Side-chain changes in a minibinder against a sigma-70 region 2 protein

The target was a Streptomyces protein containing an RNA polymerase sigma-70 region 2 domain.

Target sequence: MKSAPPTVAMLTNAFYAFYDLHRPAYQAYAAAHLPKEEAELSVTQLFNVIASHWTWVITKECPSAWAWKEHTRTVARRAGHTPTLAEDTALLHDDLRLSIDRIATITGTTPGRVTALLATAHRSSRPPTNRFQNRVPRRTCRPA

Its binding site was a largely helical surface with adjoining loops, and the binder was a helical miniprotein of 74 residues.

Starting binder sequence: SEEEYRAMKRKFNNLSDIIEALLDYRGETEKLRQARALRRKFDGRLDELFRTGELSEESFERLLDEYTADLAQI

Predicted structure:
């Protein structure tokens, strides 16, 4: 184990914050699609990869968006089914009871985009209104 | 170089975003306010280092060390 100079400690603290912030939602999402033990393995394996490459992960434009994409891709492959973004968002909000802001944070997008995706998921049983079009939300993670 | 500056700024912003999101999630409102003030201070110092031509891996690491030390005080 390396000595812990201040920069290493900051990177380590940031990883544990990322893990604590994201893992409960990642686990709940995976468990909705996979047997519980397989869901636990997929989440553990993903975060082991993230930890092993953490300095590279934080160079990404939006680490949360990248990590969420990897997670949903892995779950879809294991489950044999690929939900839409709207379906994923509705699962997180309606079934798993995550707030719009929390969803935006863990998936690396904006609350406006989350709201739009929820509206899309809920509109499947209603005709579109003539008075406006769906808006394209902005991402919450900023380019460097 | 400008590419190095953007990478350093992205790294600083990602670390800050992650810590602030955790503080917000835990309801640590006063610590979050203090963390945001520290972020503004050190973001400005990063920009100054770049503008004056003093930005290097070494000066960036010292900036992160100071930022980390100040965060530990809150």
């Amino acid at each position: 184990m390396k000595s812990a100079p201040p920069t290493v400690a900051m990177l380590t603290n940031a990883f544990y914050a990322f893990y604590d912030l994201h893992r409960p939602a990642y686990q709940a999402y995976a468990a909705a699609h996979l047997p519980k033990e397989e869901a636990e393995l997929s989440v553990t394996q993903l975060f082991n990869v993230i930890a092993s490459h953490w300095t590279w992960v934080i160079t990404k434009e939006c680490p949360s968006a990248w990590a969420w994409k990897e997670h949903t891709r892995t779950v879809a492959r294991r489950a044999g089914h690929t939900p839409t973004l709207a379906e994923d968002t509705a699962l997180l909000h309606d079934d798993l009871r995550l707030s719009i802001d929390r969803i935006a944070t863990i998936t690396g997008t904006t609350p406006g985009r989350v709201t739009a995706l929820l509206a899309t998921a809920h509109r499947s049983s209603r005709p579109p209104t003539n008075r406006f079009q769906n808006r394209v939300p902005r991402r919450t993670c900023r380019p460097a | 170089s400008e590419e190095e500056y953007r990478a350093m700024k992205r790294k600083f912003n990602n670390l800050s975003d992650i810590i602030e999101a955790l503080l917000d999630y835990r309801g640590e409102t006063e610590k979050l306010r203090q963390a945001r003030a520290l972020r503004r201070k050190f973001d400005g110092r990063l920009d100054e280092l770049f503008r004056t031509g003093e930005l290097s891996e070494e000066s960036f690491e010292r900036l992160l060390d100071e930022y980390t030390a100040d965060l530990a005080q809150i």

The middle of the site was formed by the target's nonpolar Met10, Ala17, Phe18, Leu21, Trp54 and Ile58. Around them lay the charged Asp20 and Arg102, a loop carrying Pro6 and Thr7, and another carrying Lys60 and Glu61. The starting binder faced this surface with its first and third helices. Binding was never measured, and every structure and outcome described here came from computational prediction. Each step was made on the best design so far, called the baseline, and compared with it.

1. With R10Q and N14I together, the binder was predicted to hold the target far more loosely, and the starting design remained the baseline. Both positions lay in the first helix. Binder Arg10 had only grazed target Thr59, Lys60 and Glu61, whereas Asn14 had hydrogen-bonded to the backbone of target Ile58 and Lys60 and rested against Ile58 and Pro63. The variant could not be placed reliably on the target. An isoleucine side chain cannot form hydrogen bonds, which made N14I the likelier cause, although the pair did not isolate it.

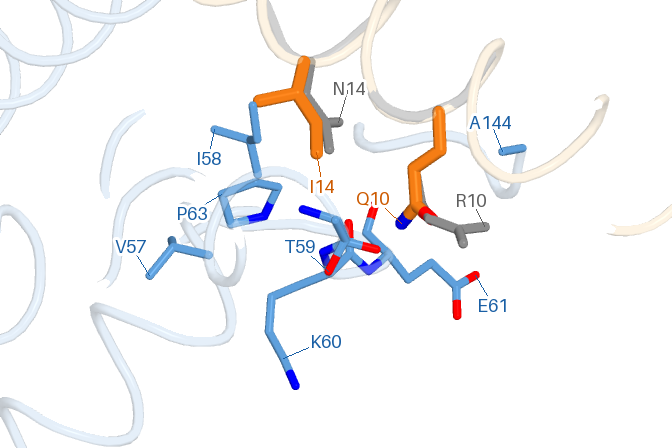
R10Q and N14I laid onto the earlier design's pose, with old side chains in gray, new ones in orange, and target residues including Ile58, Lys60 and Pro63 in blue. The close-ups each come from a single predicted structure, whose polar contacts are dashed; the description keeps to bonds found in a majority of the models.

2. Predicted affinity following R39Q turned out far higher, and the mutation was carried forward. It replaced a positive side chain in the binder's second helix with a neutral, polar one. Neither arginine nor glutamine kept a steady contact with the target, so the contacts did not explain this large gain.

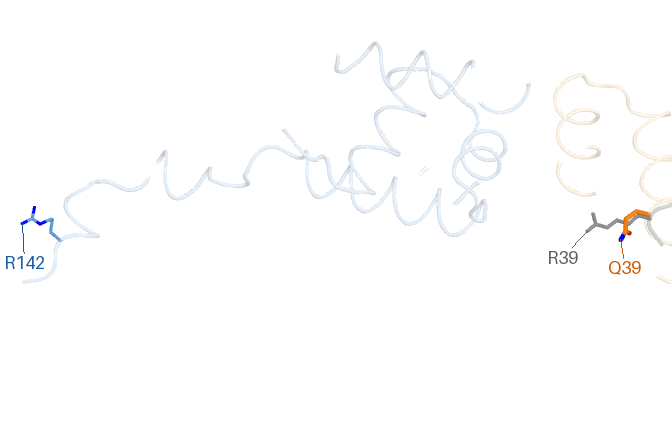
R39Q, shown with target Arg142.

3. In this binder, T68I sharply reduced modelled binding, and threonine was retained. Binder Thr68, in the third helix, lay against target Met10, and isoleucine did the same. Since the partner was unchanged, any explanation was an inference. Isoleucine is larger than threonine and may have crowded the methionine, even though its nonpolar character looked suitable.

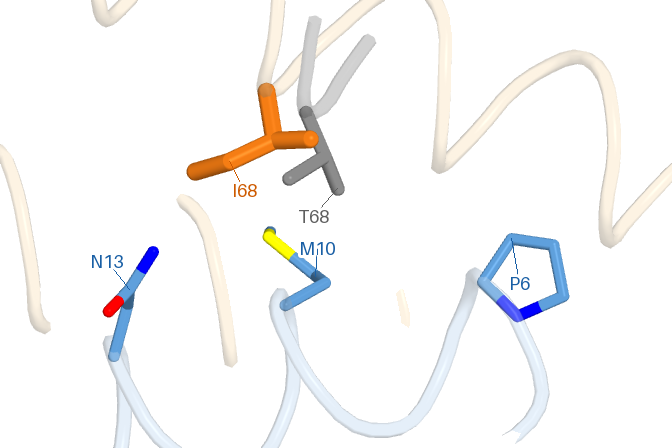
T68I, shown with target Pro6, Met10 and Asn13.

4. The computed reading of K11I was a probable gain in affinity, and it joined R39Q in the baseline. In the first helix, binder Lys11 had leaned on target Ile58, while the new isoleucine leaned on Thr59. Elsewhere, binder Arg10 came against target Lys60, and binder Leu15 lost touch with target Leu11. A compact nonpolar side chain plausibly suited this end of the target helix better than a flexible, charged one, which is costly to shield from water.

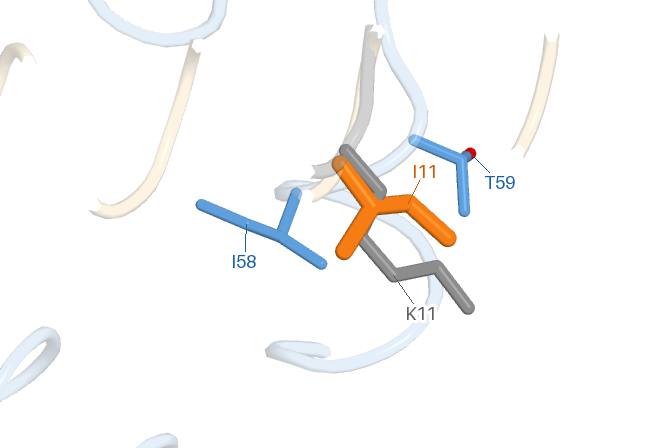
K11I, shown with target Ile58 and Thr59.

5. When introduced together, E61W and D65P impaired predicted binding, and neither was kept. In the third helix, tryptophan preserved the contact that binder Glu61 had made with target Thr7. Binder Asp65 had touched target Pro6 and hydrogen-bonded to the backbone and side chain of Thr7, but proline kept only the Pro6 contact. The lost hydrogen bonds, proline's tendency to disturb a helix and the bulk of tryptophan were all possible causes that this step could not separate.

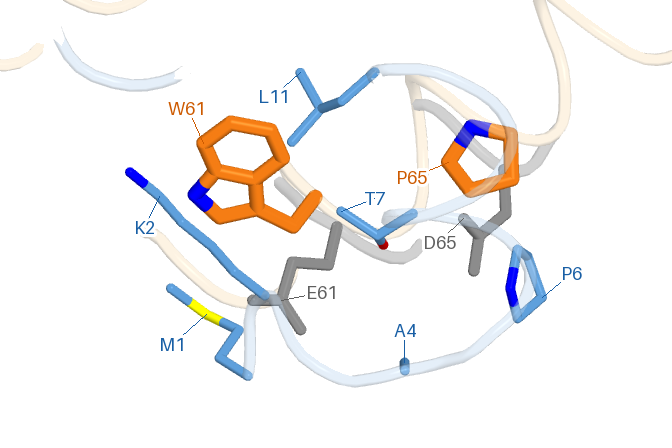
E61W and D65P, shown with target residues including Pro6, Thr7 and Leu11.

6. The E61Y variant was set against the baseline, and its computed binding was essentially indistinguishable. Binder Glu61 had rested on target Thr7, which the tyrosine only brushed. Neither the negative charge nor close packing at this position therefore seemed important. Glutamate stayed in the baseline.

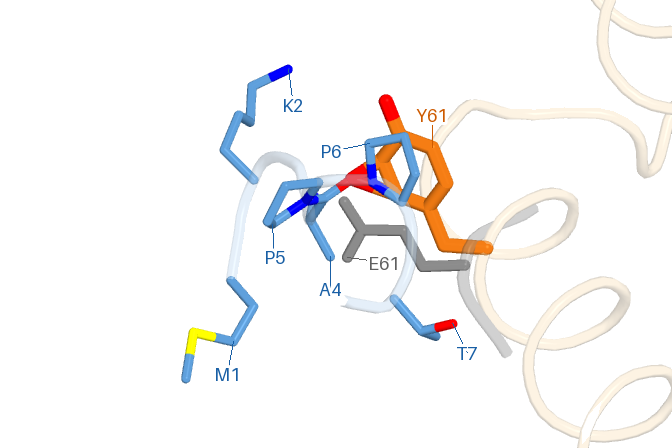
E61Y, shown with target residues including Pro5, Pro6 and Thr7.

7. With D65W, the binder was predicted to hold the target about as tightly as the baseline, which kept its aspartate. Tryptophan gave up the hydrogen bonds to target Thr7 and lay against target Lys2 and Pro6. Either those bonds contributed little or the new packing made up for them. This suggested that the decline in step 5 involved more than their loss alone.

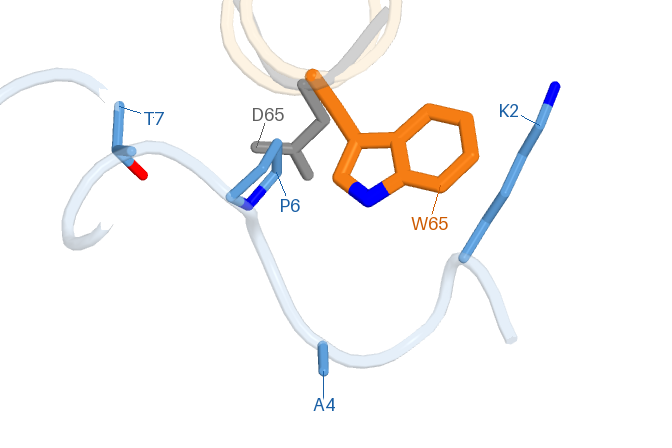
D65W, shown with target Lys2, Ala4, Pro6 and Thr7.

8. Modelled affinity following N14G and L64Y turned out far lower, and both were discarded. Glycine removed the binder side chain that had bonded to the backbone of target Ile58 and Lys60, and it also tends to destabilize helices. Tyrosine added bulk in the third helix, where binder Leu64 had only skimmed target Thr7. No dependable bound arrangement emerged, so the new contacts were unknown and either mutation could have contributed.

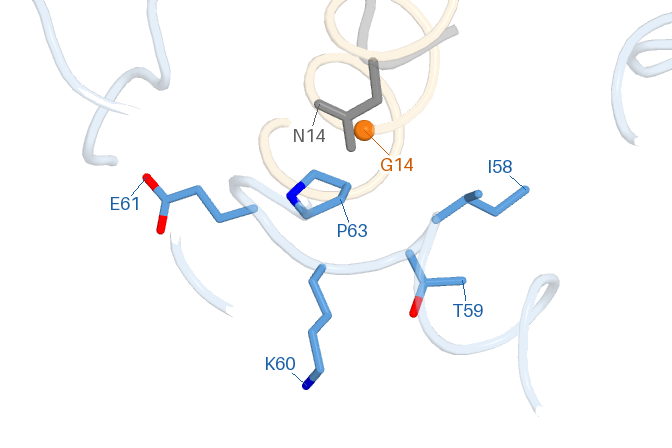
N14G, shown with target Ile58, Thr59, Lys60, Glu61 and Pro63.

9. In this binder, N14S greatly reduced predicted binding, and asparagine stayed. Serine still hydrogen-bonded to the backbone of target Ile58, but it lost the bond to Lys60 and the packing against Ile58 and Pro63. This single mutation showed that a polar group alone was not enough. The longer amide of asparagine apparently spanned the end of the target helix and the following loop, an interpretation that also fitted the losses in steps 1 and 8.

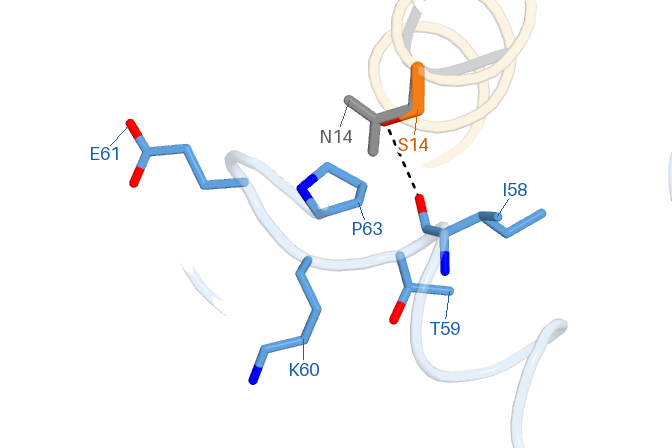
N14S, shown with target residues including Ile58, Lys60 and Pro63.

10. When introduced together, D17W and L64H had no appreciable effect on computed binding, and neither was adopted. Binder Asp17, in the first helix, had lacked a lasting partner, whereas tryptophan reached target Thr105, Cys141 and Arg142. Histidine at binder position 64 grazed target Thr7 as leucine had. Binder Arg10 also gained a hydrogen bond to the backbone of target Thr59, and binder Leu15 regained target Leu11. A broader interface thus brought no net benefit, although opposing effects of the mutations could not be excluded.

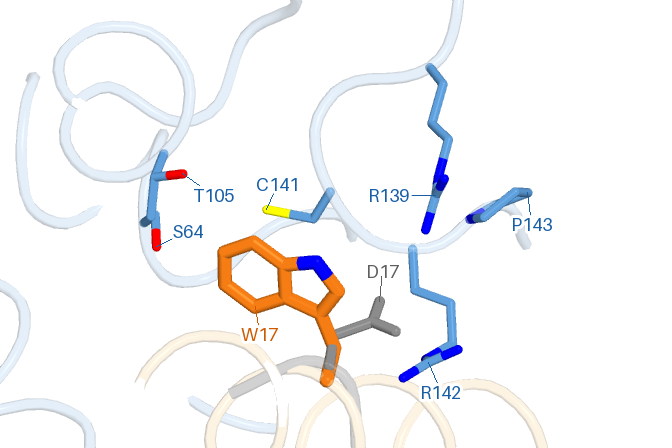
D17W, shown with target residues including Thr105, Cys141 and Arg142.

11. Set against the baseline, the Y67L variant showed much the same predicted binding, and tyrosine was retained. Both side chains reached from the third helix to target Met10, although the neighboring binder Thr68 lost its contact with that methionine in the variant. Position 67 appeared to be served by nonpolar surface, with no particular need for a ring or a hydroxyl.

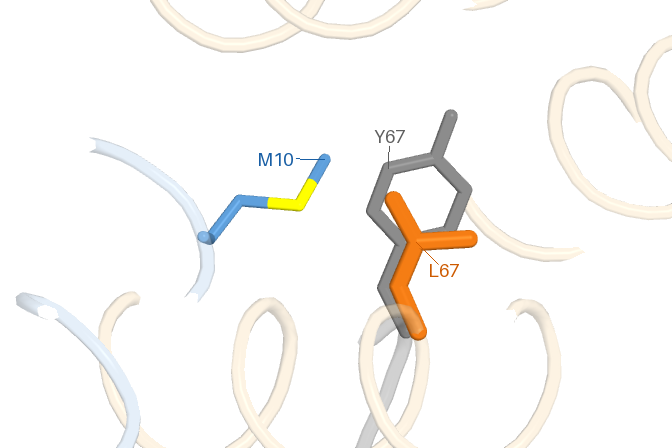
Y67L, shown with target Met10.

12. With L22Y and T68A, the binder was predicted to hold the target more tightly, and both entered the baseline. In the first helix, binder Leu22 had touched target Ala17 and Leu21, while tyrosine lay against Ala17 and Asp20. Alanine at binder position 68 kept the contact with target Met10. Along the first helix, binder Ile11, Leu15 and Ile18 gained contacts with target Ile58, Leu11 and Ala14, respectively. Binder Arg10 left target Lys60, and binder Arg26 lost its salt bridge to target Asp20. A smaller residue at 68 may have let the helices settle more snugly, consistent with the loss on enlarging it in step 3, but neither mutation was tested alone and the credit belonged to the pair.

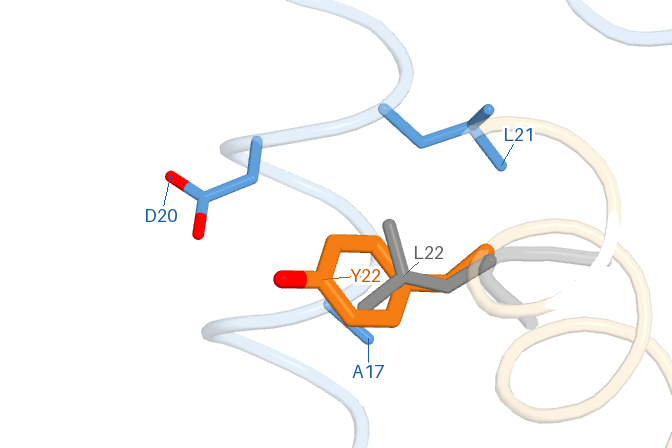
L22Y, shown with target Ala17, Asp20 and Leu21.

13. Computed affinity following N13V turned out essentially unchanged, and the mutation was not kept. Neither asparagine nor valine at this first-helix position held a persistent contact with the target. The contrast with binder Asn14 was instructive: successive residues in a helix point about a hundred degrees apart, so neighbors can play very different roles.

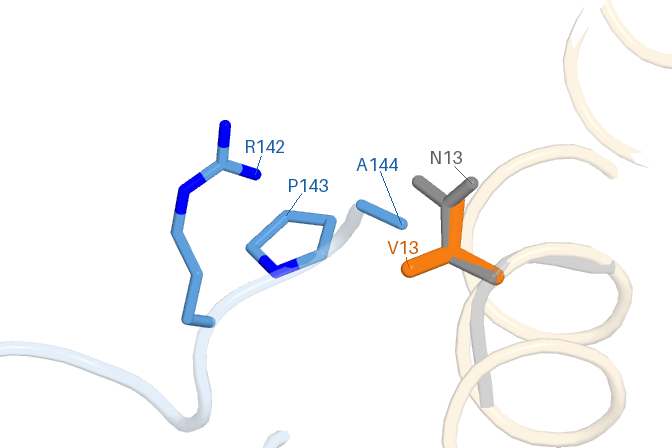
N13V, shown with target Arg142, Pro143 and Ala144.

14. In this binder, Y25M did not noticeably alter predicted binding, and tyrosine stayed. From the end of the first helix, methionine met target Leu21 and Arg102 just as tyrosine had, and binder Leu64 gained a contact with target Met10. A flexible nonpolar chain seemed to cover this patch about as well as an aromatic ring.

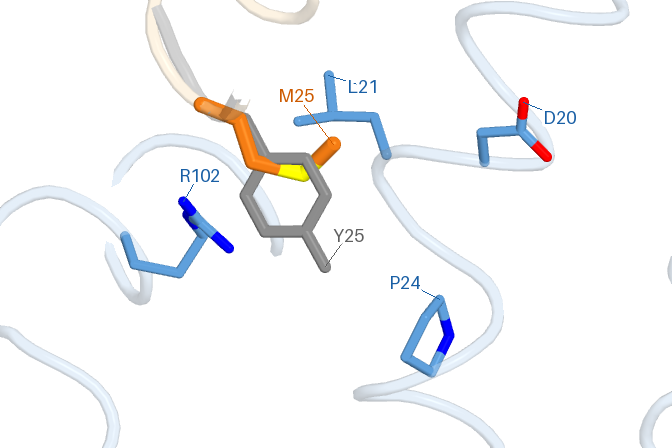
Y25M, shown with target Asp20, Leu21, Pro24 and Arg102.

15. The computed reading of L64W was a probable loss in affinity, so the baseline stood. Binder Leu64 had made only glancing contact with target Met10, whereas tryptophan pressed against both Thr7 and Met10. Meanwhile, binder Ile11 and Asn14 lost their packing against target Ile58, and binder Leu15 lost target Met10. The large ring may have won its own contacts by wedging the first helix away from more valuable ones.

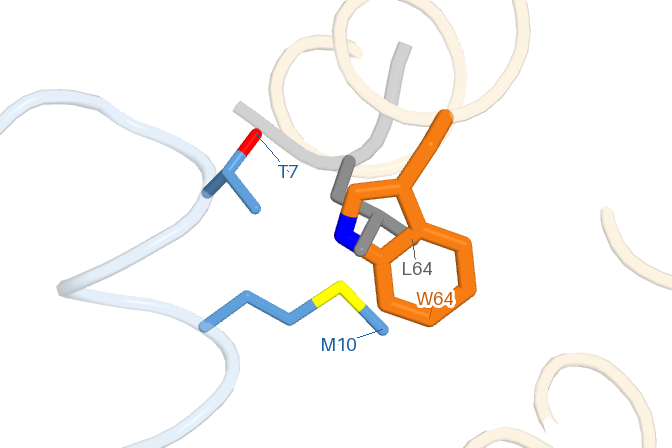
L64W, shown with target Thr7 and Met10.

16. When introduced into this binder, F42Y had no real effect on modelled binding, and it was not carried forward. The mutation added a hydroxyl to a ring in the second helix, where neither residue engaged the target steadily. Binder Leu64 again picked up a contact with target Met10, without evident benefit.

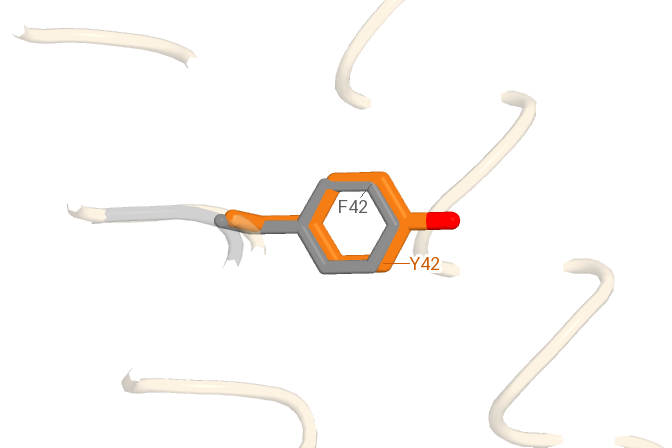
F42Y, with no target residue near enough to be drawn.

The best design overall was the baseline established in step 12, carrying K11I, L22Y, R39Q and T68A. It was predicted to bind far better than the starting design, and its interface was modelled with confidence.

Final binder sequence: SEEEYRAMKRIFNNLSDIIEAYLDYRGETEKLRQARALQRKFDGRLDELFRTGELSEESFERLLDEYAADLAQI

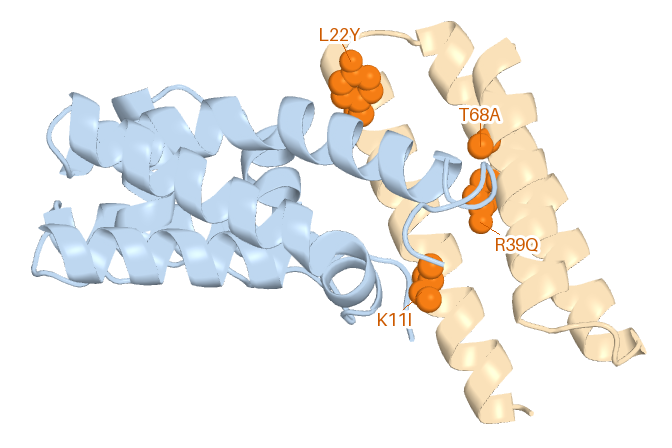
The whole final complex, with the target in pale blue, the binder in pale orange and the side chains that differ from the start as orange spheres.

Against this target, the predictions most clearly favored asparagine at binder position 14, bonded to the backbone of target Ile58 and Lys60. Around it they favored a nonpolar face on the first helix, with isoleucine preferred to lysine at 11. Binder Leu15 covered target Met10, Leu11 and Ile58, binder Ile18 covered target Ala14, Ala17, Phe18 and Trp54, and binder Ile19 met target Met10, although these positions were never varied. Farther along, position 25 accepted either tyrosine or methionine against target Leu21 and Arg102.

On the third helix, the predictions favored a close but uncrowded fit around target Met10, made by tyrosine or leucine at binder position 67, a small residue at 68 and the untested Leu71. Alanine at 68 was favored in combination with tyrosine at 22, which lay over target Ala17 and Asp20. Binder positions 61 and 65 each tolerated an aromatic residue without gain, and glutamine was strongly preferred to arginine at 39 for reasons the contacts did not reveal. The changes to avoid, by these predictions, were replacing Asn14, placing isoleucine at 68 or tryptophan at 64, and combining tryptophan at 61 with proline at 65.